# Varying a minibinder against a bacterial VOC domain-containing protein

The target is a bacterial VOC domain-containing protein: MSLISLNDTITIALSVKDRHASADWYQNMLGFETMYHADEAGWSELQTNTKGVTIGMGEHMEPVPGNCVPVFGIADLDAARAKLEDAGVKFDGETDVVEGMVKTATFYDPDGNALMLAEDLS

The starting binder is: GLTRKELKARIYAVLREAERDPSITKAEAKRRQAEIAGDDKILARIAEFLANALFRKDNPIVGQAQYNFGLKFLAKLP

All structures and effects on binding are computed predictions, not measurements.

## 1. K5Y/Y12T

In the binder's first helix, K5 rests against target E40, and Y12 against target E40, A41 and G42. How does K5Y/Y12T compare with the starting sequence?

The mutant ranks lower, so the start remains the parent sequence. Y5 still meets target E40. T12 hydrogen-bonds to that residue's backbone and touches target A41 and H60, while binder E19 loses its hydrogen bonds. Removing the ring at position 12 may be the cost, though the changes are not separated.

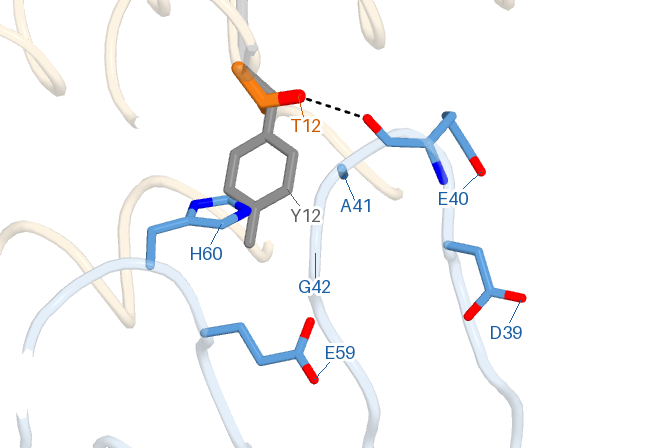
Y12T near target E40, A41, G42 and H60, with the old side chain gray, the new one orange and target residues blue. Here and below, any dashes link polar atoms that lie close in one sampled model; a bond that most other predictions lack is treated as absent in the text.

## 2. R20F/V62F

Binder R20, in helix 1, grazes target M61, and V62, in helix 4, lies against target Y108. What does phenylalanine at both positions do?

Predicted affinity is lower, and the pair is dropped. F20 meets target M61 and F62 adds target A114, but binder F49 loses target T104 and Q66 its hydrogen bond to target T106. The added bulk may displace neighboring contacts.

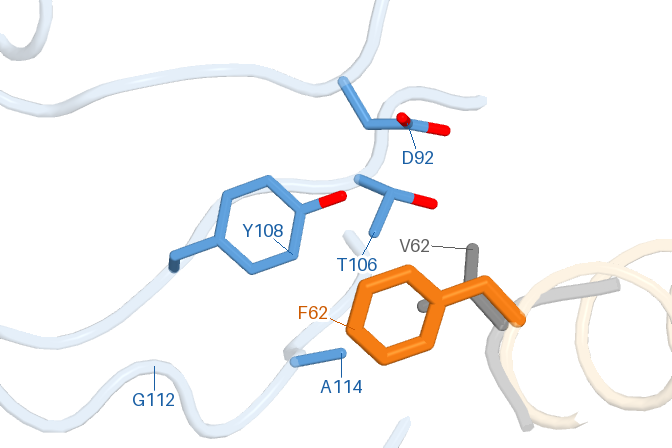
V62F beside target T106, Y108 and A114.

## 3. Q66K

Q66, in binder helix 4, hydrogen-bonds to target D92 and T106. What follows from Q66K?

The change is computed to be favorable and enters the parent sequence. K66 gives up target T106 but forms a salt bridge with target D92 and a hydrogen bond to its backbone. A positive charge probably suits this acidic partner better than a neutral amide does.

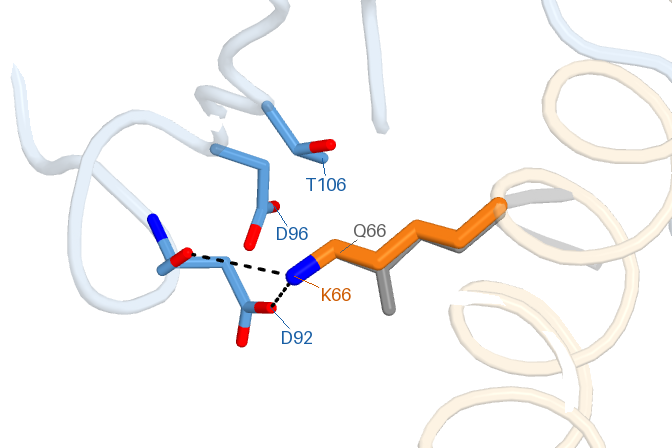
Q66K with target D92, D96 and T106.

## 4. E19R/L71F

Binder E19 hydrogen-bonds to target H60 and the M61 backbone, while L71, in helix 4, sits against target W43 and G58. How does E19R/L71F fare?

It ranks far lower and is discarded. R19 touches the same residues without the hydrogen bonds, and F71 keeps target W43 but loses G58. A rigid ring may fit poorly where leucine lies close to the target strand, although arginine could contribute too.

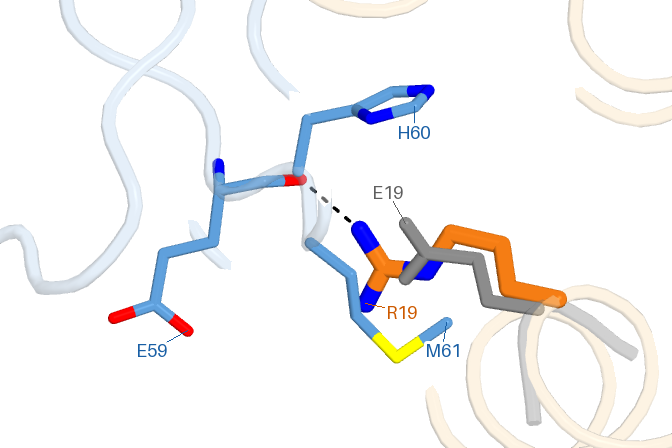
E19R beside target E59, H60 and M61.

## 5. Q64L/F73W

In binder helix 4, Q64 hydrogen-bonds to target S15 and the backbone of target E62 and V64, and F73 touches target M101 and V102. What is the effect of Q64L/F73W?

Predicted affinity is about the same, and the parent sequence stays. L64 contacts target S15, H60, V64 and N67, and W73 keeps the old ring's partners. New nonpolar contact may offset the lost hydrogen bonds.

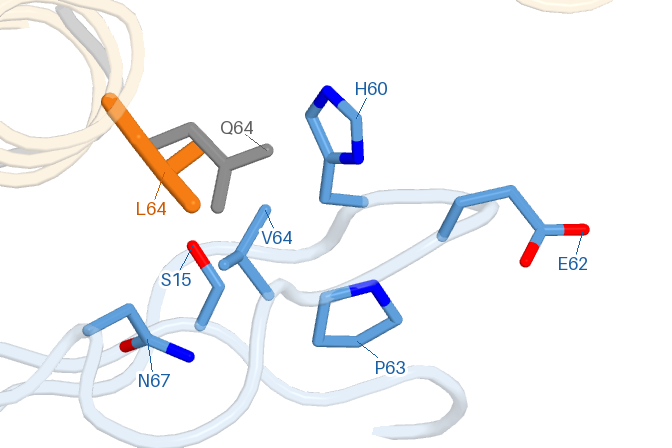
Q64L among target S15, H60, V64 and N67.

## 6. Y12Q

Binder Y12 covers target E40, A41 and G42. What happens with Y12Q alone?

This change is computed to be unfavorable and is not kept. Q12 holds only target A41, and binder K8 loses its salt bridge to target E40. A broad aromatic face likely covers this stretch of target better than a flexible polar chain can.

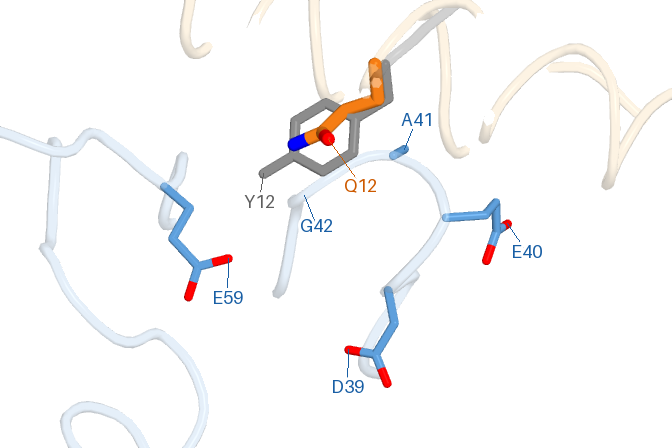
Y12Q near target E40, A41 and G42.

## 7. Y12W/F69W

Binder Y12 lies over target E40, A41 and G42, and F69, in helix 4, faces target strand residues T11, V71, M116 and A118. Where does Y12W/F69W rank?

It ranks higher, and both changes join the parent sequence. W12 trades target E40 for E59, while W69 keeps its predecessor's partners and adds target W43 and T104. The larger rings plausibly bury more surface, but neither can be credited alone.

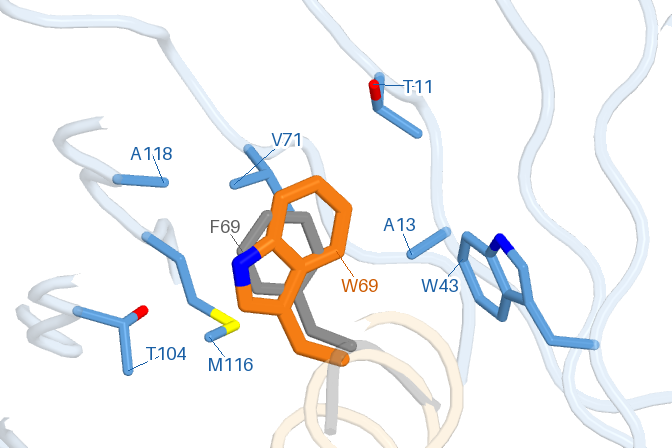
F69W among target T11, W43, V71, T104, M116 and A118.

## 8. N59Y/L71Y

Binder loop residue N59 only brushes target Y108, and L71 rests on target W43 and G58. What if both become tyrosine?

Predicted affinity is much lower, so neither is kept. Y59 has no lasting target contact, and Y71 touches target G42, W43 and G58. This second steep drop with a ring at position 71 suggests that the site prefers leucine, though both mutants carry another change.

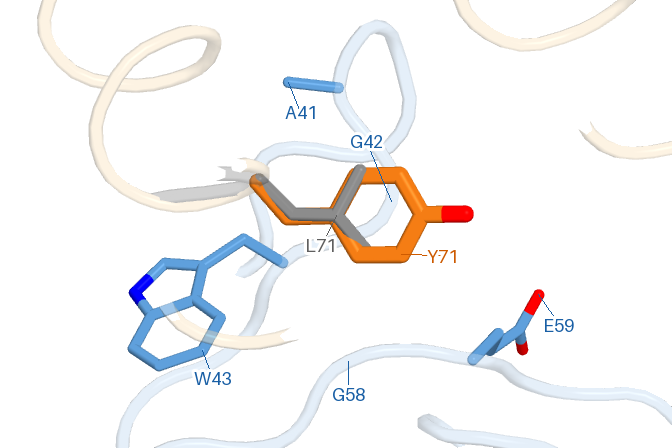
L71Y beside target G42, W43 and G58.

## 9. K66Q/N68Q

Binder K66 pairs with target D92, while N68, in helix 4, hydrogen-bonds to target S15 and touches G58. How does K66Q/N68Q compare?

The ranking hardly moves, leaving the parent sequence in place. Q66 swaps the salt bridge for hydrogen bonds to target D92 and T106. The longer Q68 adds bonds to the target backbone at A13, S15 and N67, which may make up for losing lysine.

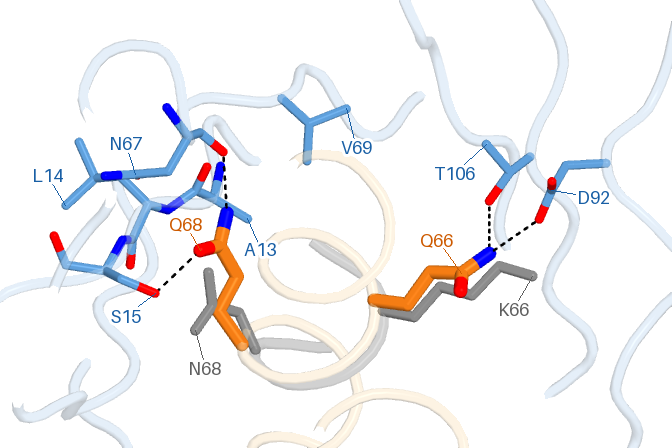
N68Q and K66Q with target A13, S15, N67, D92 and T106.

## 10. R56D/F73V

Binder loop residue R56 forms a salt bridge with target D92, and F73 now contacts target V98, V102 and T104. What does R56D/F73V do?

The pair is computed to be roughly neutral and is not adopted. D56 makes no stable target contact, while V73 settles against target V98, M101 and V102. Either the salt bridge matters little or valine compensates for its loss.

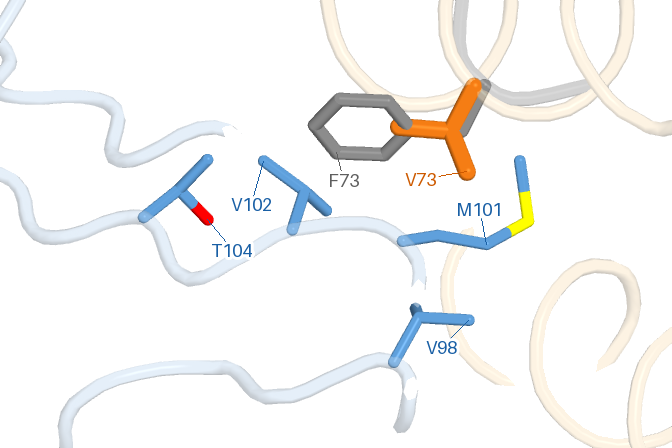
F73V near target V98, M101, V102 and T104.

## 11. E19K/W69T

Binder E19 hydrogen-bonds to target H60 and M61, and W69 spans target T11, W43, V71, T104, M116 and A118. What comes of E19K/W69T?

Predicted affinity is little changed, and the parent sequence stands. K19 touches only target M61, and T69 only target T104 and M116. The contacts do not explain why such losses are tolerated.

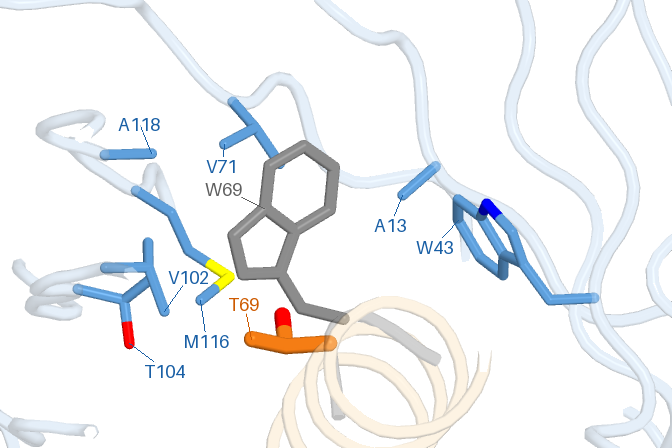
W69T among target W43, V71, T104 and M116.

## 12. F49I/F73V

F49, in binder helix 3, leans on target D96 and T104, and F73 on target V98, V102 and T104. How does F49I/F73V fare?

Predicted affinity is higher, making this mutant the parent sequence. I49 keeps target D96, V73 meets target V98, M101 and V102, and binder I42 gains target E99. Smaller branched side chains may let this target segment settle more comfortably. Since F73V gives no net gain alongside R56D, its partner change appears to matter.

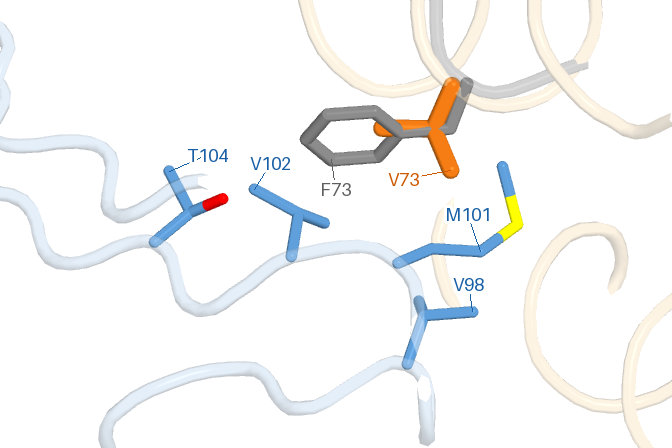
F73V with target V98, M101, V102 and T104.

## 13. L77G

L77, in the binder's terminal loop, touches target M101. What happens when L77G removes its side chain?

The mutant ranks about level with the parent sequence, which keeps leucine. G77 scarcely reaches target M101, so this peripheral contact probably contributes little.

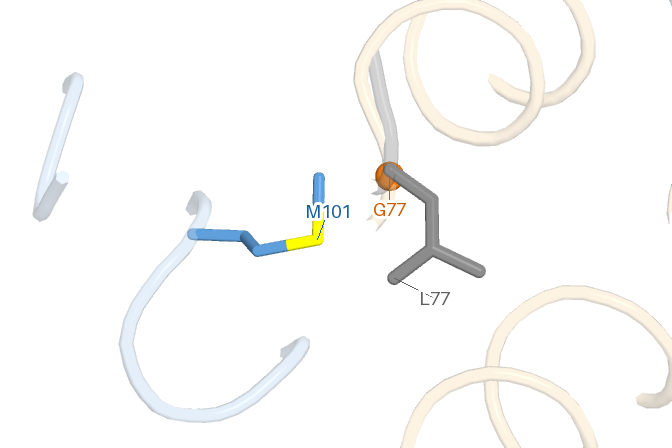
L77G beside target M101.

## 14. V73L

Binder V73 sits among target V98, M101 and V102. What does the longer side chain of V73L do?

The change is computed to be about neutral, and valine stays. L73 retains target M101 and V102 but not V98, while binder I46 gains target M101 and binder L77 loses it. This nonpolar patch seems to accept several shapes.

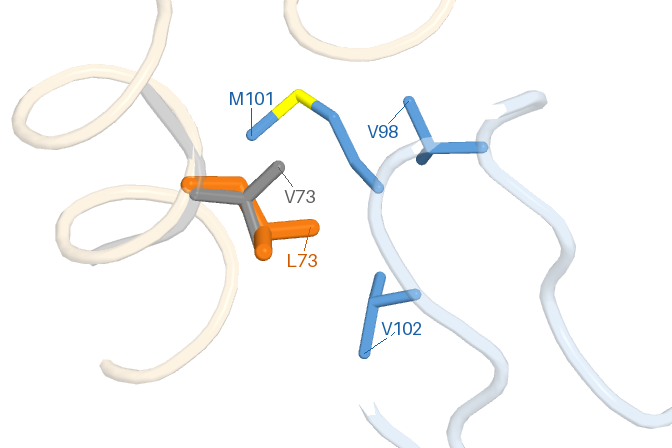
V73L near target V98, M101 and V102.

## 15. W12K/K72I

Binder W12 covers target A41, G42 and E59. K72, in helix 4, lies along target W43 and forms a salt bridge with target E45. Where does W12K/K72I rank?

It ranks far lower and is set aside. K12 makes only a hydrogen bond to the target E40 backbone, and I72 keeps target W43 without the salt bridge. Losing the ring at position 12 fits the earlier declines, and losing the charge pair may add to the cost.

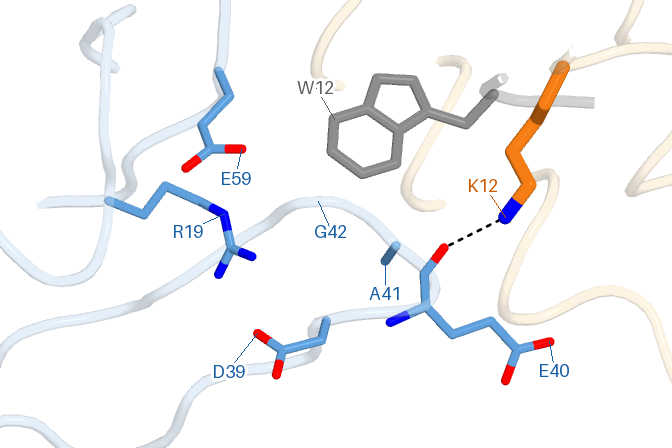
W12K near target E40, A41, G42 and E59.

## 16. A9S/E19L

In binder helix 1, A9 shares a backbone hydrogen bond with target E40, and E19 touches target H60 and bonds to the M61 backbone. What is the effect of A9S/E19L?

Predicted affinity stays similar, and neither change is carried forward. S9 preserves the backbone bond, which needs no particular side chain. L19 still lies against target H60 and M61, so nonpolar contact may be enough there.

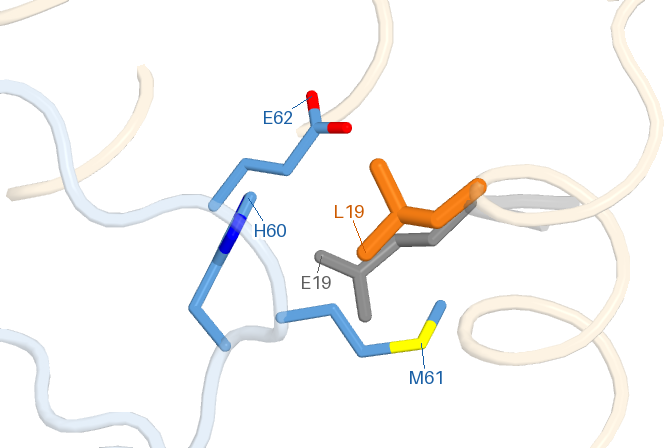
E19L beside target H60, M61 and E62.

## 17. P60Y/W69S

P60, at the start of binder helix 4, skims target V64, while W69 contacts target T11, V71, T104, M116 and A118. How does P60Y/W69S compare?

The pair is computed to be unfavorable and is dropped. Y60 meets target V64 and bonds to the target E62 backbone, but S69 hardly reaches target T104 and M116. Serine may lack the nonpolar contact that even threonine provides, or replacing proline may unsettle the start of the helix.

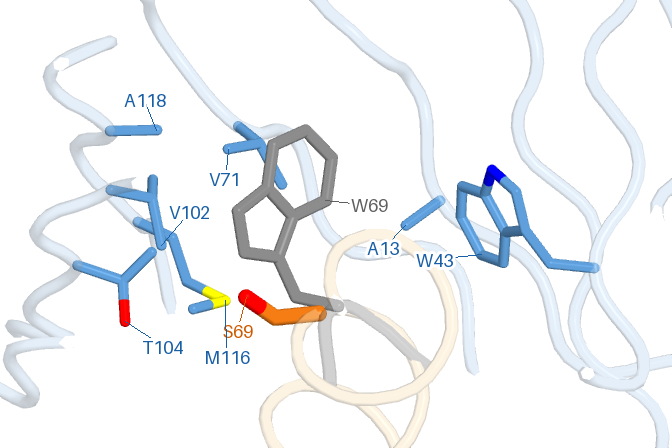
W69S among target V71, T104, M116 and A118.

## 18. W69T/K72W

Binder W69 spreads across the target strands, including M116 and A118, and K72 engages target W43 and E45. What follows from W69T/K72W?

The mutant ranks about the same, so the parent sequence is retained. T69 keeps only target M116. W72 loses the salt bridge but touches target W43 and A118, perhaps covering some of the surface that position 69 vacates.

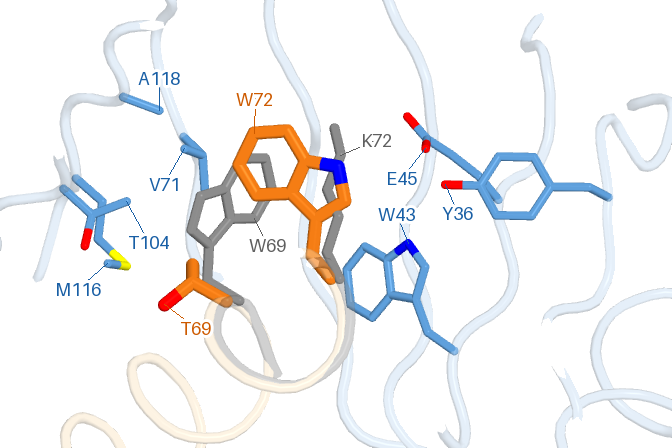
W69T and K72W with target W43, E45, M116 and A118.

## 19. K72R

Binder K72 runs alongside target W43 and pairs with target E45. What does K72R do?

Predicted affinity is essentially unchanged, and lysine stays. R72 makes the same contacts, probably because both residues offer a long chain ending in a positive charge.

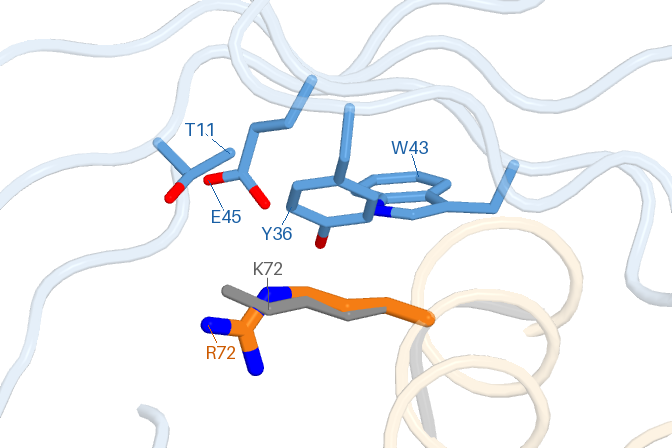
K72R beside target W43 and E45.

## What the target asks of a binder

The best design carries Y12W/F49I/Q66K/F69W/F73V and ranks far higher than the start, with a confidently predicted interface: GLTRKELKARIWAVLREAERDPSITKAEAKRRQAEIAGDDKILARIAEILANALFRKDNPIVGQAKYNWGLKVLAKLP

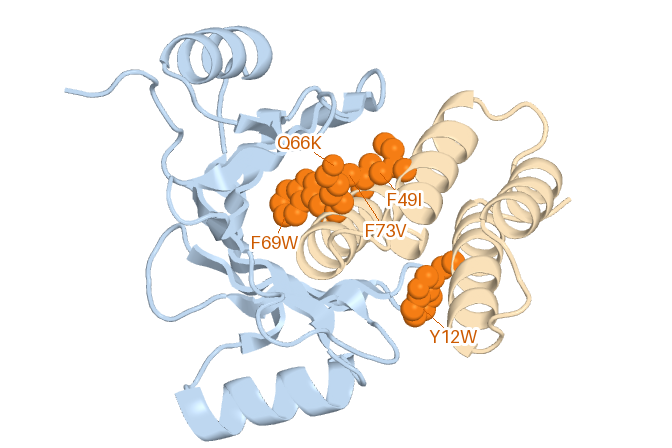
The final complex, with the target pale blue, the binder pale orange and side chains that differ from the start as orange spheres.

Binder helix 4 carries most of the interface, supported by helices 1 and 3. In single changes, the predictions favor a ring at binder position 12, over target A41 and G42, and lysine at 66, opposite target D92. From paired changes, they favor leucine at 71, against target W43 and G58, and branched nonpolar residues at 49 and 73, along target D96 to V102.

Tryptophan at binder position 69 covers the target strands most broadly, although threonine is tolerated in the pairs tried. Lysine or arginine at 72 complements target E45. Binder Q64 and N68 supply hydrogen bonds around target S15, but these positions, like 19 and 77, accept alternatives.

The predictions argue against nonaromatic polar residues at binder position 12. Less certainly, because these changes never appear alone, they also disfavor rings at 71, phenylalanines at 20 and 62 together, and serine at 69 combined with tyrosine at 60.